User: The target is a ribosomal protein of the L7Ae family from Bacillota, and the binder is an antibody Fv.

Target sequence: MLQSLKEANKVVGTKQVKRAIMHDEAKQLLIAKDAEPRIVHELVALCDERLIEVVYMDTMKELGKACGIEVSAASAAILK

Starting design: VH: EVQLVQSGAEVKKPGSSVKVSCKASGYTFTFHNMHWVRQAPGQGLEWIGEIIPLVNMVKYNQKFKDRATLTVDKSTSTAYMELSSLRSEDTAVYYCARLSVFITRRRRTVWGQGTLVTVSS VL: DIQMTQSPSSVSASVGDRVTITCKASQSISDWLAWYQQKPGKSPKLLIYKASGLQSGVPSRFSDSGSGTDFTLTISSLQPEDFATYFCQQSYSGPYTFGGGTKVEIK

The two are predicted to dock like this:
């Protein structure tokens, strides 16, 4: 069941995610609640301004696993 | 308008199972998590679990892990909660909810109307 | 699991009174806390999400404070429609536990 995000057209990592949001390339944000609070607030605010839906994961470990990577991830974005 | 409409009240015997449905409308079903919460008569709220359709993940309160099953049917935008091996202490109103975990003022939490499940002999 | 200890369990108050309700988390939940109002026979209604502030349509007499482990909901001047049960909920880490509730009753 994690396969849908693993196979999705996505970017992973805060810099890549922010760039995708700013260039109107993202349709969905995923973000870990245990990421640095400044990062969480910044990305969610950008998504709210652009009406991009946000899904929260409890931990960066869970988000990394959902993305199919061996490391933790603070954020990911599904692309248009 | 975002709405969550639940199936009707049920009376069940101990040892049986119940499956409560929650039909969602007014939003893109797969972009939001669905939570299940219950409230026994005169008691507080108890979180049962969450289904995250986007990543096909289900999280359970450990108390319910062996008896509760959360599923969705994406084609009908309907969430389901099944609770097995019912006991009298499972008598409660069961809610589905799109709970606000977003850090924004414009995003809204929506609750279903509740489904009374009564477990008695 | 994160325990949410809510106090008081009930309060008797008159219209116009200031009412304060507290929630303590057993560990830090940052600002991932919500306050709900519930009237008999109704689904809970979100009042405040700590990080987001007052929800649309909620009167400004409702306010919150705190972070980390200690959180407070304040009703600055109680109105007749505010007699209800109030719950906090943490949404930091599953299971997303609720406080035990505070019933605000007419004195």
């Amino acid at each position: 069941m994690l396969q849908s995000l693993k196979e999705a057209n996505k970017v992973v990592g805060t810099k890549q995610v922010k760039r995708a949001i700013m260039h109107d390339e993202a349709k969905q944000l995923l973000i870990a609640k245990d990421a640095e609070p400044r990062i969480v607030h910044e990305l969610v605010a950008l998504c709210d301004e652009r009406l991009i839906e946000v899904v929260y994961m409890d931990t960066m470990k869970e988000l990394g696993k959902a993305c199919g990577i061996e490391v933790s991830a603070a954020s990911a974005a599904i692309l248009k | 308008e975002v709405q969550l409409v639940q199936s009707g009240a049920e009376v069940k015997k101990p040892g049986s199972s119940v499956k409560v449905s929650c039909k969602a409308s007014g939003y893109t079903f797969t972009f939001h998590n669905m939570h299940w919460v219950r409230q026994a008569p005169g008691q507080g709220l108890e979180w049962i679990g969450e289904i995250i359709p986007l990543v096909n993940m289900v999280k359970y309160n450990q108390k319910f892990k062996d008896r509760a099953t959360l599923t969705v049917d994406k084609s009908t935008s309907t969430a389901y909660m099944e609770l097995s091996s019912l006991r009298s202490e499972d008598t409660a109103v069961y809610y589905c909810a799109r709970l606000s975990v977003f850090i924004t003022r414009r995003r809204r939490t929506v609750w279903g109307q509740g489904t009374l499940v009564t477990v008695s002999s | 699991d994160i325990q949410m200890t809510q106090s008081p369990s009930s309060v008797s108050a008159s219209v116009g009174d200031r009412v304060t309700i507290t929630c303590k988390a057993s560990q830090s939940i940052s600002d991932w806390l919500a306050w709900y109002q519930q009237k008999p026979g109704k689904s809970p209604k979100l009042l405040i999400y700590k990080a987001s502030g007052l929800q649309s349509g909620v009167p400004s007499r409702f306010s919150d404070s705190g972070s980390g482990t200690d959180f407070t909901l304040t009703i600055s001047s109680l109105q007749p429609e505010d007699f209800a049960t109030y719950f906090c909920q943490q949404s930091y880490s599953g299971p997303y536990t609720f406080g035990g509730g505070t019933k605000v009753e007419i004195k």

How does this design sit on the target?

Expert: The heavy chain supplies most of the interface. Antibody residues carry the prefix H: or L:, target residues have none, and numbering is sequential along each chain, not by an antibody scheme. All structures here are modeled, and every binding outcome is a prediction, not a measurement.

In CDR-H2, H:Leu54 nestles among Gln28, Leu30, Val55 and Ile78, while H:Lys59 pairs with Asp58 and Glu62. CDR-H1 meets Gln28 and Glu53, and CDR-H3 runs along Asp48, Leu51, Glu53 and Tyr56. The light chain contacts Lys33, Tyr56 and Asp58.

User: What does H:R107Q do?

Expert: It is computed to be favorable, and this mutant becomes the current lead. In CDR-H3, H:Arg107 forms a salt bridge with Glu53. Glutamine instead lies against Val54 and hydrogen-bonds to its backbone. Nearby, H:Phe102 reaches Val40 and H:Arg105 gains a salt bridge with Asp48. A neutral amide may suit the exposed backbone of this strand better than a long, charged side chain.

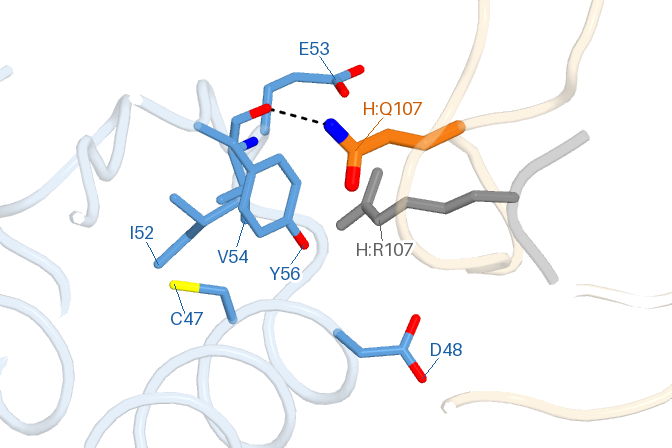
H:R107Q is shown near Glu53 and Val54, with the old side chain gray, the new one orange and target residues blue. In every panel, a dashed line is a polar contact in that particular model; some don't hold up in repeat predictions, and the text doesn't count them.

User: What about H:R106N next door?

Expert: That change is computed to be about neutral, so it is not kept. Both arginine and asparagine rest against Leu51. Asparagine adds a hydrogen bond to that residue's backbone, and H:Gln107 comes into contact with Glu53. The new bond may only repay the cost of taking polar groups out of water.

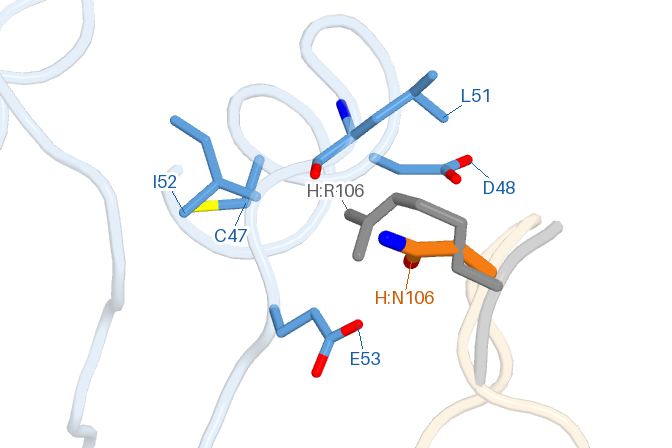
H:R106N is shown beside Leu51, Ile52 and Glu53.

User: And H:R106T together with L:G94S?

Expert: The pair is computed to be favorable, and both join H:R107Q in the current lead. Threonine keeps the Leu51 contact and adds Glu53, while H:Arg105 also settles against Leu51. In CDR-L3, serine makes the same backbone hydrogen bond to Asp58 as glycine. The new contacts suggest that compact, branched threonine fits well, but neither change is tested alone.

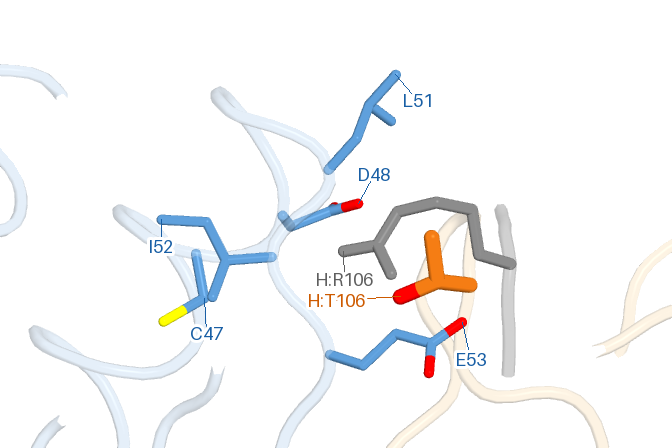
H:R106T is shown with Asp48, Leu51 and Glu53.

User: How does the mutant with H:N56D and H:R105K fare?

Expert: It is computed to be roughly level with the current lead, which stays. H:Asn56 only grazes Gln3 and Ser4, and aspartate is similarly peripheral. Lysine preserves the Leu51 contact of H:Arg105 and its backbone hydrogen bond to Asp48, but loses the salt bridge. Meanwhile, H:Leu54 gains a backbone-to-backbone hydrogen bond with Leu5. Gain and loss may cancel, or both may be small.

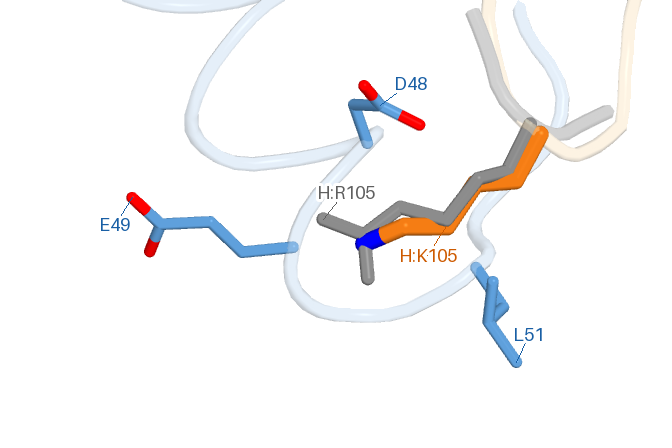
H:R105K is shown near Asp48, Glu49 and Leu51.

User: What if H:R105K comes with H:L54I?

Expert: This too is computed to be neutral, and neither change is carried forward. Lysine again gives up the Asp48 salt bridge. Isoleucine retains Val55 and Ile78 but does not reach Gln28 or Leu30 as leucine does. In CDR-H1, H:Phe31 gains a backbone hydrogen bond to Gln28, while H:His32 fits less closely against Glu53. The nonpolar patch seems to tolerate another aliphatic shape.

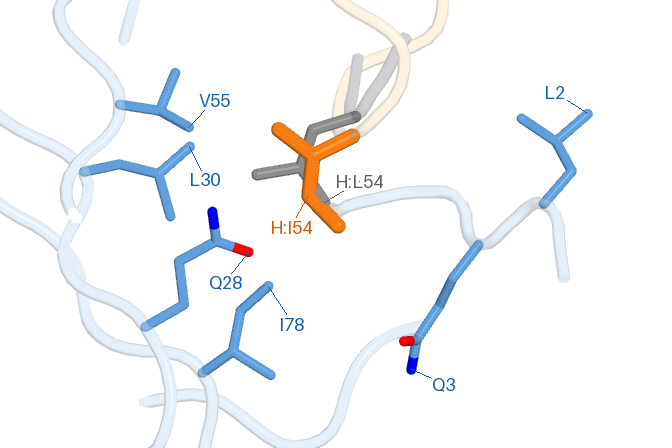
H:L54I is shown among Gln28, Leu30, Val55 and Ile78.

User: What happens with H:H32Y and H:F102L?

Expert: Together they are computed to be unfavorable. Tyrosine reproduces histidine's hydrogen bond and packing with Glu53. Leucine, however, reaches only Val44 and Tyr56, whereas H:Phe102 also covers Val40 and His41 on the helix. H:Leu54 loses Ile78, although H:Pro53 and H:Lys74 pick up Leu2. Reduced coverage of the helix is a plausible cause, but the tyrosine may contribute.

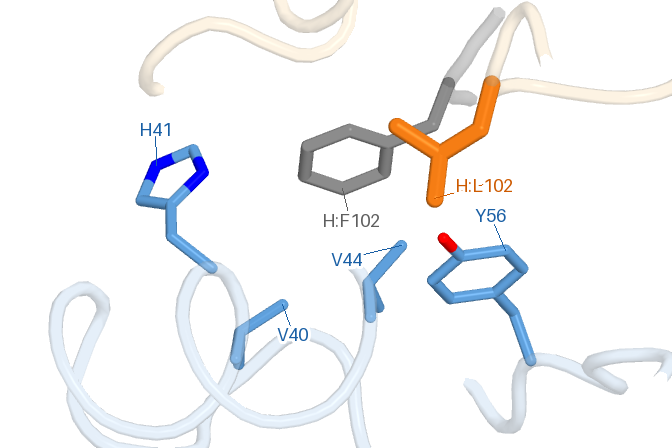
H:F102L is shown against Val40, His41, Val44 and Tyr56.

User: How about H:R105Y with L:S94R?

Expert: That combination is computed to be strongly unfavorable. In the current lead, H:Arg105 engages Asp48 and Leu51, and the backbone of L:Ser94 bonds to Asp58. The mutant cannot be placed reliably on the target, so there are no new contacts to explain the result. Charge loss at H:105 alone seems insufficient, since the lysine mutants tolerate losing that salt bridge. Added bulk at either site might matter.

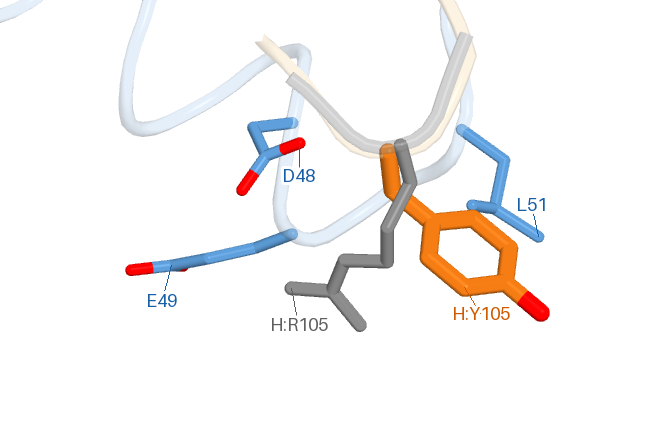
H:R105Y is shown with Asp48, Glu49 and Leu51.

User: What do H:I52V and H:N56V do in CDR-H2?

Expert: They are computed to be very unfavorable. H:Ile52 just brushes Val55, and the shorter valine has no stable contact. H:Val56 leans on Leu2, where asparagine skims Gln3 and Ser4. Between them, H:Leu54 loses Leu30 and Val55, and H:Val55 loses the target's Met57, although H:Phe31 gains contacts with Lys27 and Gln28. Residues with little contact of their own may be holding the loop's hydrophobic tip in place.

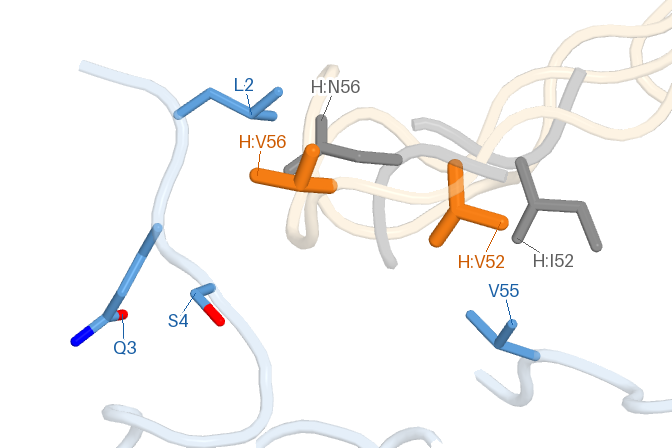
H:I52V and H:N56V are shown near Leu2, Gln3, Ser4 and Val55.

User: And H:I52R paired with H:K59E?

Expert: This mutant is also computed to be strongly unfavorable. Arginine, replacing an isoleucine that hardly meets the target, takes over the salt bridges H:Lys59 makes with Asp58 and Glu62. But H:Glu59 puts a negative charge beside Asp58. CDR-H1 gains contacts with Met1 and Leu2, while H:Phe31 loses Glu53 and H:Leu54 loses Gln28 and Val55. Repulsion and disturbed packing probably outweigh the replacement bridges.

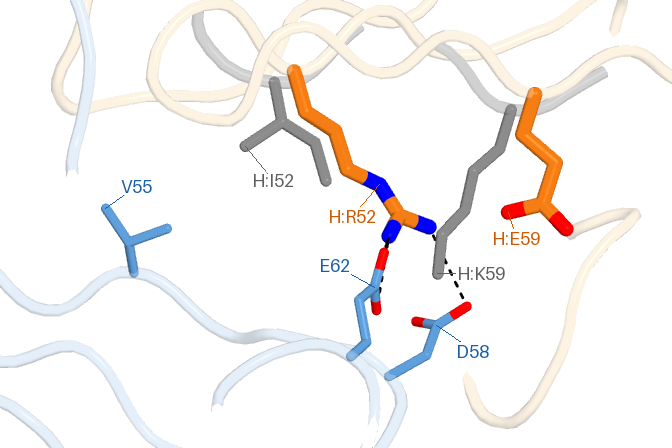
H:I52R and H:K59E are shown with Val55, Asp58 and Glu62.

User: What is the result of H:F31T plus H:Q107R?

Expert: It is computed to be unfavorable. Threonine keeps phenylalanine's contact with Glu53 but not with Gln28. Arginine trades the Val54 backbone bond for salt bridges with Asp48 and Glu53 and a bond to the Ile52 backbone. Its neighbors rearrange: H:Arg105 loses Leu51 and its backbone bond to Asp48, and H:Thr106 lifts off Glu53 and bonds to Asp48. This agrees with the earlier preference for glutamine, though H:F31T may share the cost.

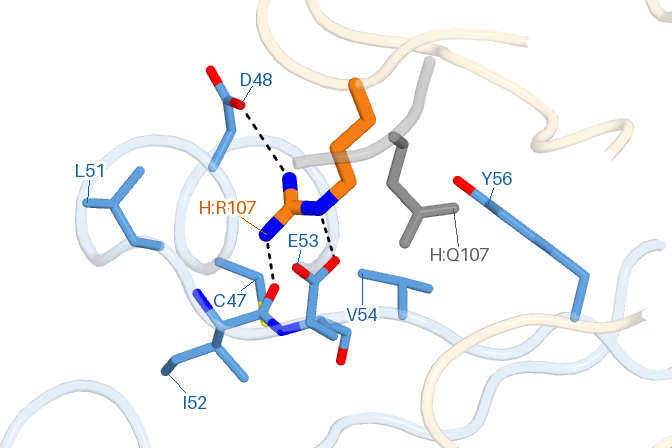
H:Q107R is shown near Asp48, Ile52, Glu53 and Val54.

User: How do H:L54D and H:F102Y compare with the current lead?

Expert: They are computed to be highly unfavorable. No dependable pose emerges, so any explanation rests on the old contacts. Aspartate would bring a charge to the patch of Leu30, Val55 and Ile78, and tyrosine would add a hydroxyl to the ring lying by Val40 and Val44. Burying a charge is usually the costlier, but the two effects are not separated here.

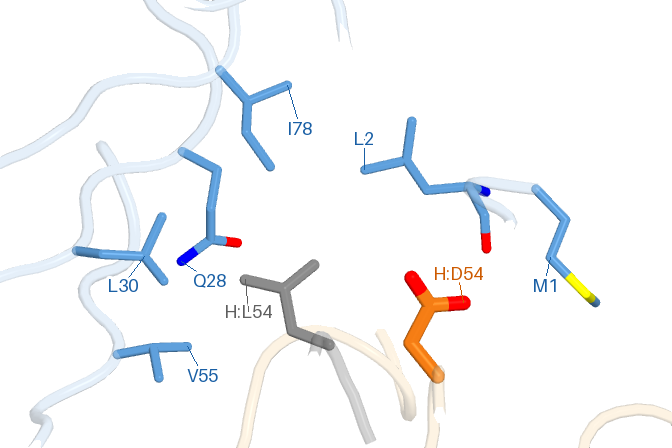
H:L54D is shown near Leu30, Val55 and Ile78, with the mutant laid onto the earlier design's pose.

User: What about H:K59R and L:A51S?

Expert: The pair is computed to be unfavorable, so the current lead still stands. Arginine keeps lysine's salt bridges with Asp58 and Glu62 and presses against Asp58. In CDR-L2, serine only skims His41, as alanine does. H:Val55 loses Ala66, but the contacts offer no clear explanation.

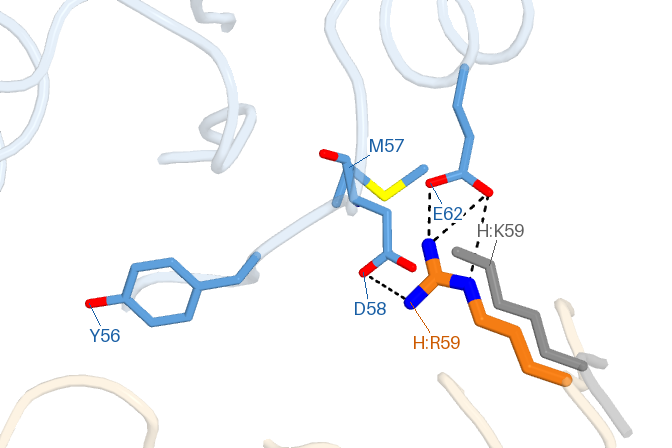
H:K59R is shown beside Asp58 and Glu62.

User: What do H:F31Q and L:Y92G give?

Expert: This mutant is computed to be favorable and becomes the current lead. Glutamine preserves phenylalanine's packing with Gln28 and Glu53 and adds a hydrogen bond to Gln28. H:Asn33 now bonds to the Tyr56 backbone and H:Gln107 to Glu53, though H:Val55 loses the target's Met57. At L:92, tyrosine and glycine alike make only glancing contact with Lys33 and Asp58. An amide plausibly suits the polar surface at Gln28, but removing the light-chain ring could also help.

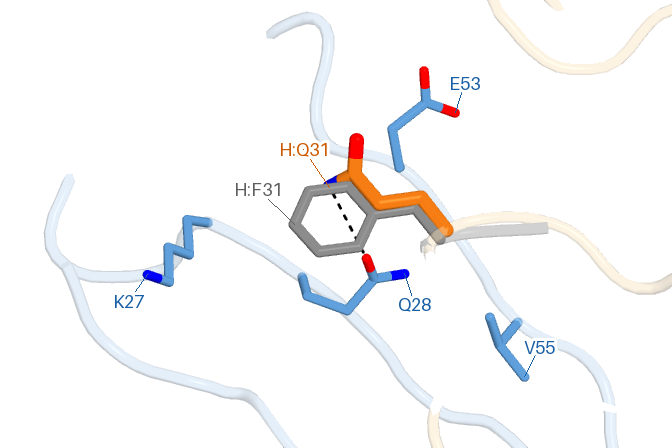
H:F31Q is shown with Lys27, Gln28, Glu53 and Val55.

User: What does L:W32N do on its own?

Expert: It is computed to be unfavorable. In CDR-L1, L:Trp32 lies across Lys33 and Val40 and hydrogen-bonds to the Lys33 backbone. Asparagine makes no lasting contact. It can donate a hydrogen bond too, but apparently lacks the reach and broad face of the indole ring.

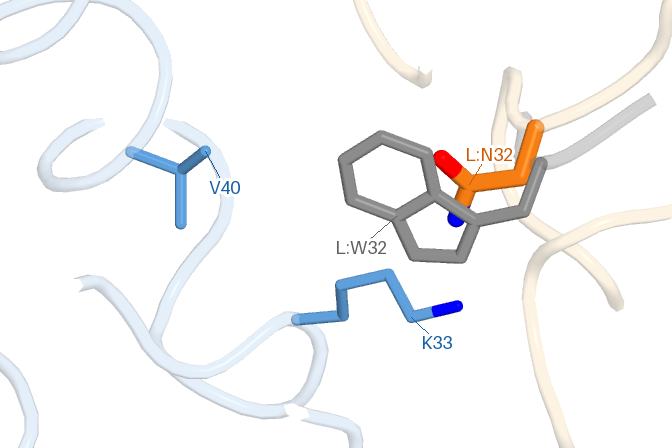
L:W32N is shown near Lys33 and Val40.

User: And H:Q107L?

Expert: Leucine there is computed to be unfavorable. Glutamine hydrogen-bonds to Glu53 and the Val54 backbone, which a leucine side chain cannot do, and leucine finds no stable packing instead. H:Phe102 also loses Val40 and H:Thr106 loosens from Glu53, though L:Trp32 gains Tyr56. Taken with the arginine results, this suggests a preference for a neutral, polar side chain.

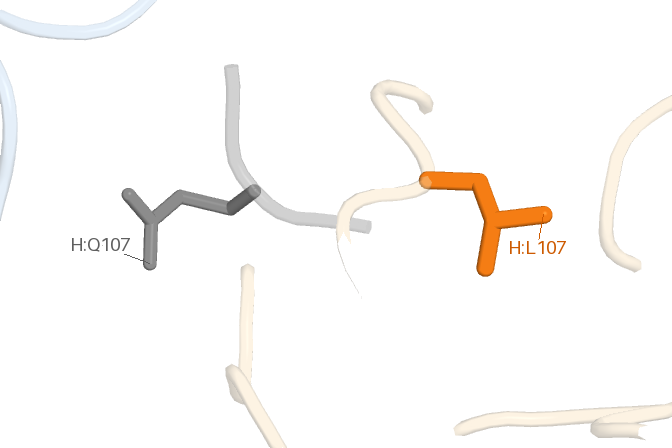
H:Q107L is shown with the old binder laid onto the new pose and no target residue close enough to draw.

User: How does H:F102K fare?

Expert: The change is computed to be unfavorable. Lysine keeps Tyr56 but gives up Val40, His41 and Val44. L:Trp32 gains Tyr56, while L:Tyr96 loses its hydrogen bond to Asp58. As the leucine mutant also suggests, a broad nonpolar ring seems well suited to spanning the helix and the neighboring strand.

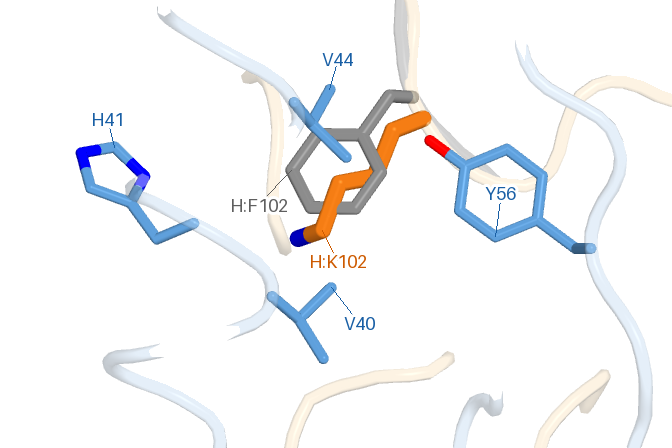
H:F102K is shown with Val40, His41, Val44 and Tyr56.

User: What happens with H:M57F?

Expert: It is computed to be strongly unfavorable. In CDR-H2, H:Met57 rests on the target's own Met57. Phenylalanine also reaches Glu62 and Ala66, but the antibody shifts. H:Gln31 swaps its side-chain bond to Gln28 for a backbone one, H:Asn33 loses its bond to Tyr56, and H:Leu54 trades Leu30 for Lys27. The rigid ring seems to gain local contact at the expense of the wider fit.

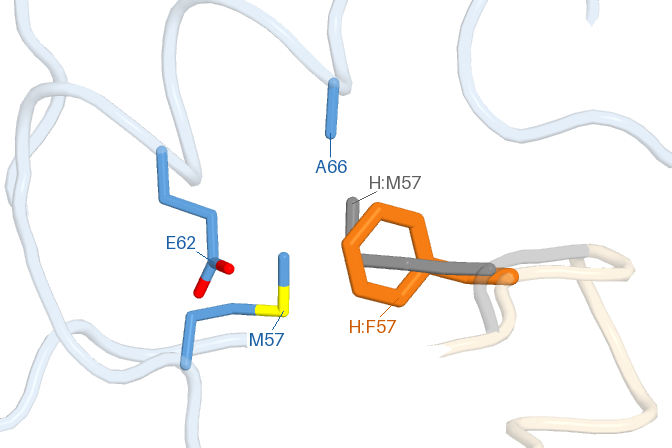
H:M57F is shown near the target's Met57, Glu62 and Ala66, with the old binder laid onto the new pose.

User: Which design ranks highest overall?

Expert: The one carrying H:F31Q, H:R106T, H:R107Q, L:Y92G and L:G94S. It is computed to be far more favorable than the start, with moderate confidence in its modeled interface.

Its sequence: VH: EVQLVQSGAEVKKPGSSVKVSCKASGYTFTQHNMHWVRQAPGQGLEWIGEIIPLVNMVKYNQKFKDRATLTVDKSTSTAYMELSSLRSEDTAVYYCARLSVFITRTQRTVWGQGTLVTVSS VL: DIQMTQSPSSVSASVGDRVTITCKASQSISDWLAWYQQKPGKSPKLLIYKASGLQSGVPSRFSDSGSGTDFTLTISSLQPEDFATYFCQQSGSSPYTFGGGTKVEIK

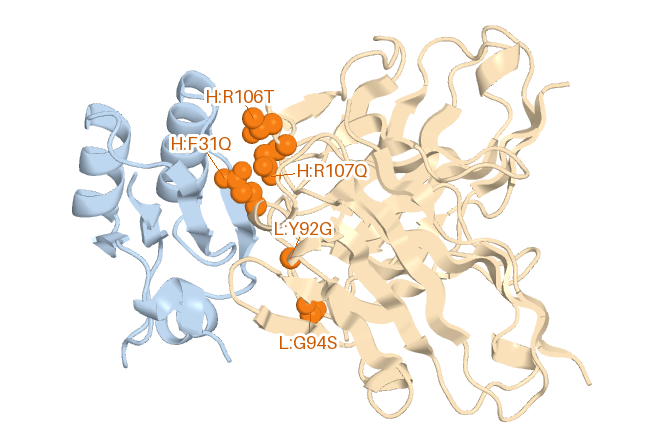
The whole final complex is shown with the target pale blue, the binder pale orange and side chains that differ from the start as orange spheres.

User: What does this target want from a binder?

Expert: The predictions favor nonpolar anchors: an aliphatic residue at H:54 against Val55 and Ile78, phenylalanine at H:102 between the Val40 helix and Tyr56, tryptophan at L:32 over Lys33, and flexible methionine at H:57.

Around Gln28, Glu53 and Val54, they favor neutral hydrogen-bonding side chains. Glutamine at H:107 has the clearest support, while glutamine at H:31 and threonine at H:106 come from paired changes. Asp58 and Glu62 are matched by lysine at H:59, with CDR-L3 adding hydrogen bonds to Lys33 and Asp58. At H:105, near Asp48, either arginine or lysine appears acceptable.

The predictions argue against a rigid ring at H:57, lysine at H:102, asparagine at L:32, and arginine or leucine at H:107. Paired changes also caution against acids at H:54 or H:59, and against altering H:Ile52 along with other CDR-H2 residues. Extra contacts at one position are expected to help only if the surrounding anchors stay seated.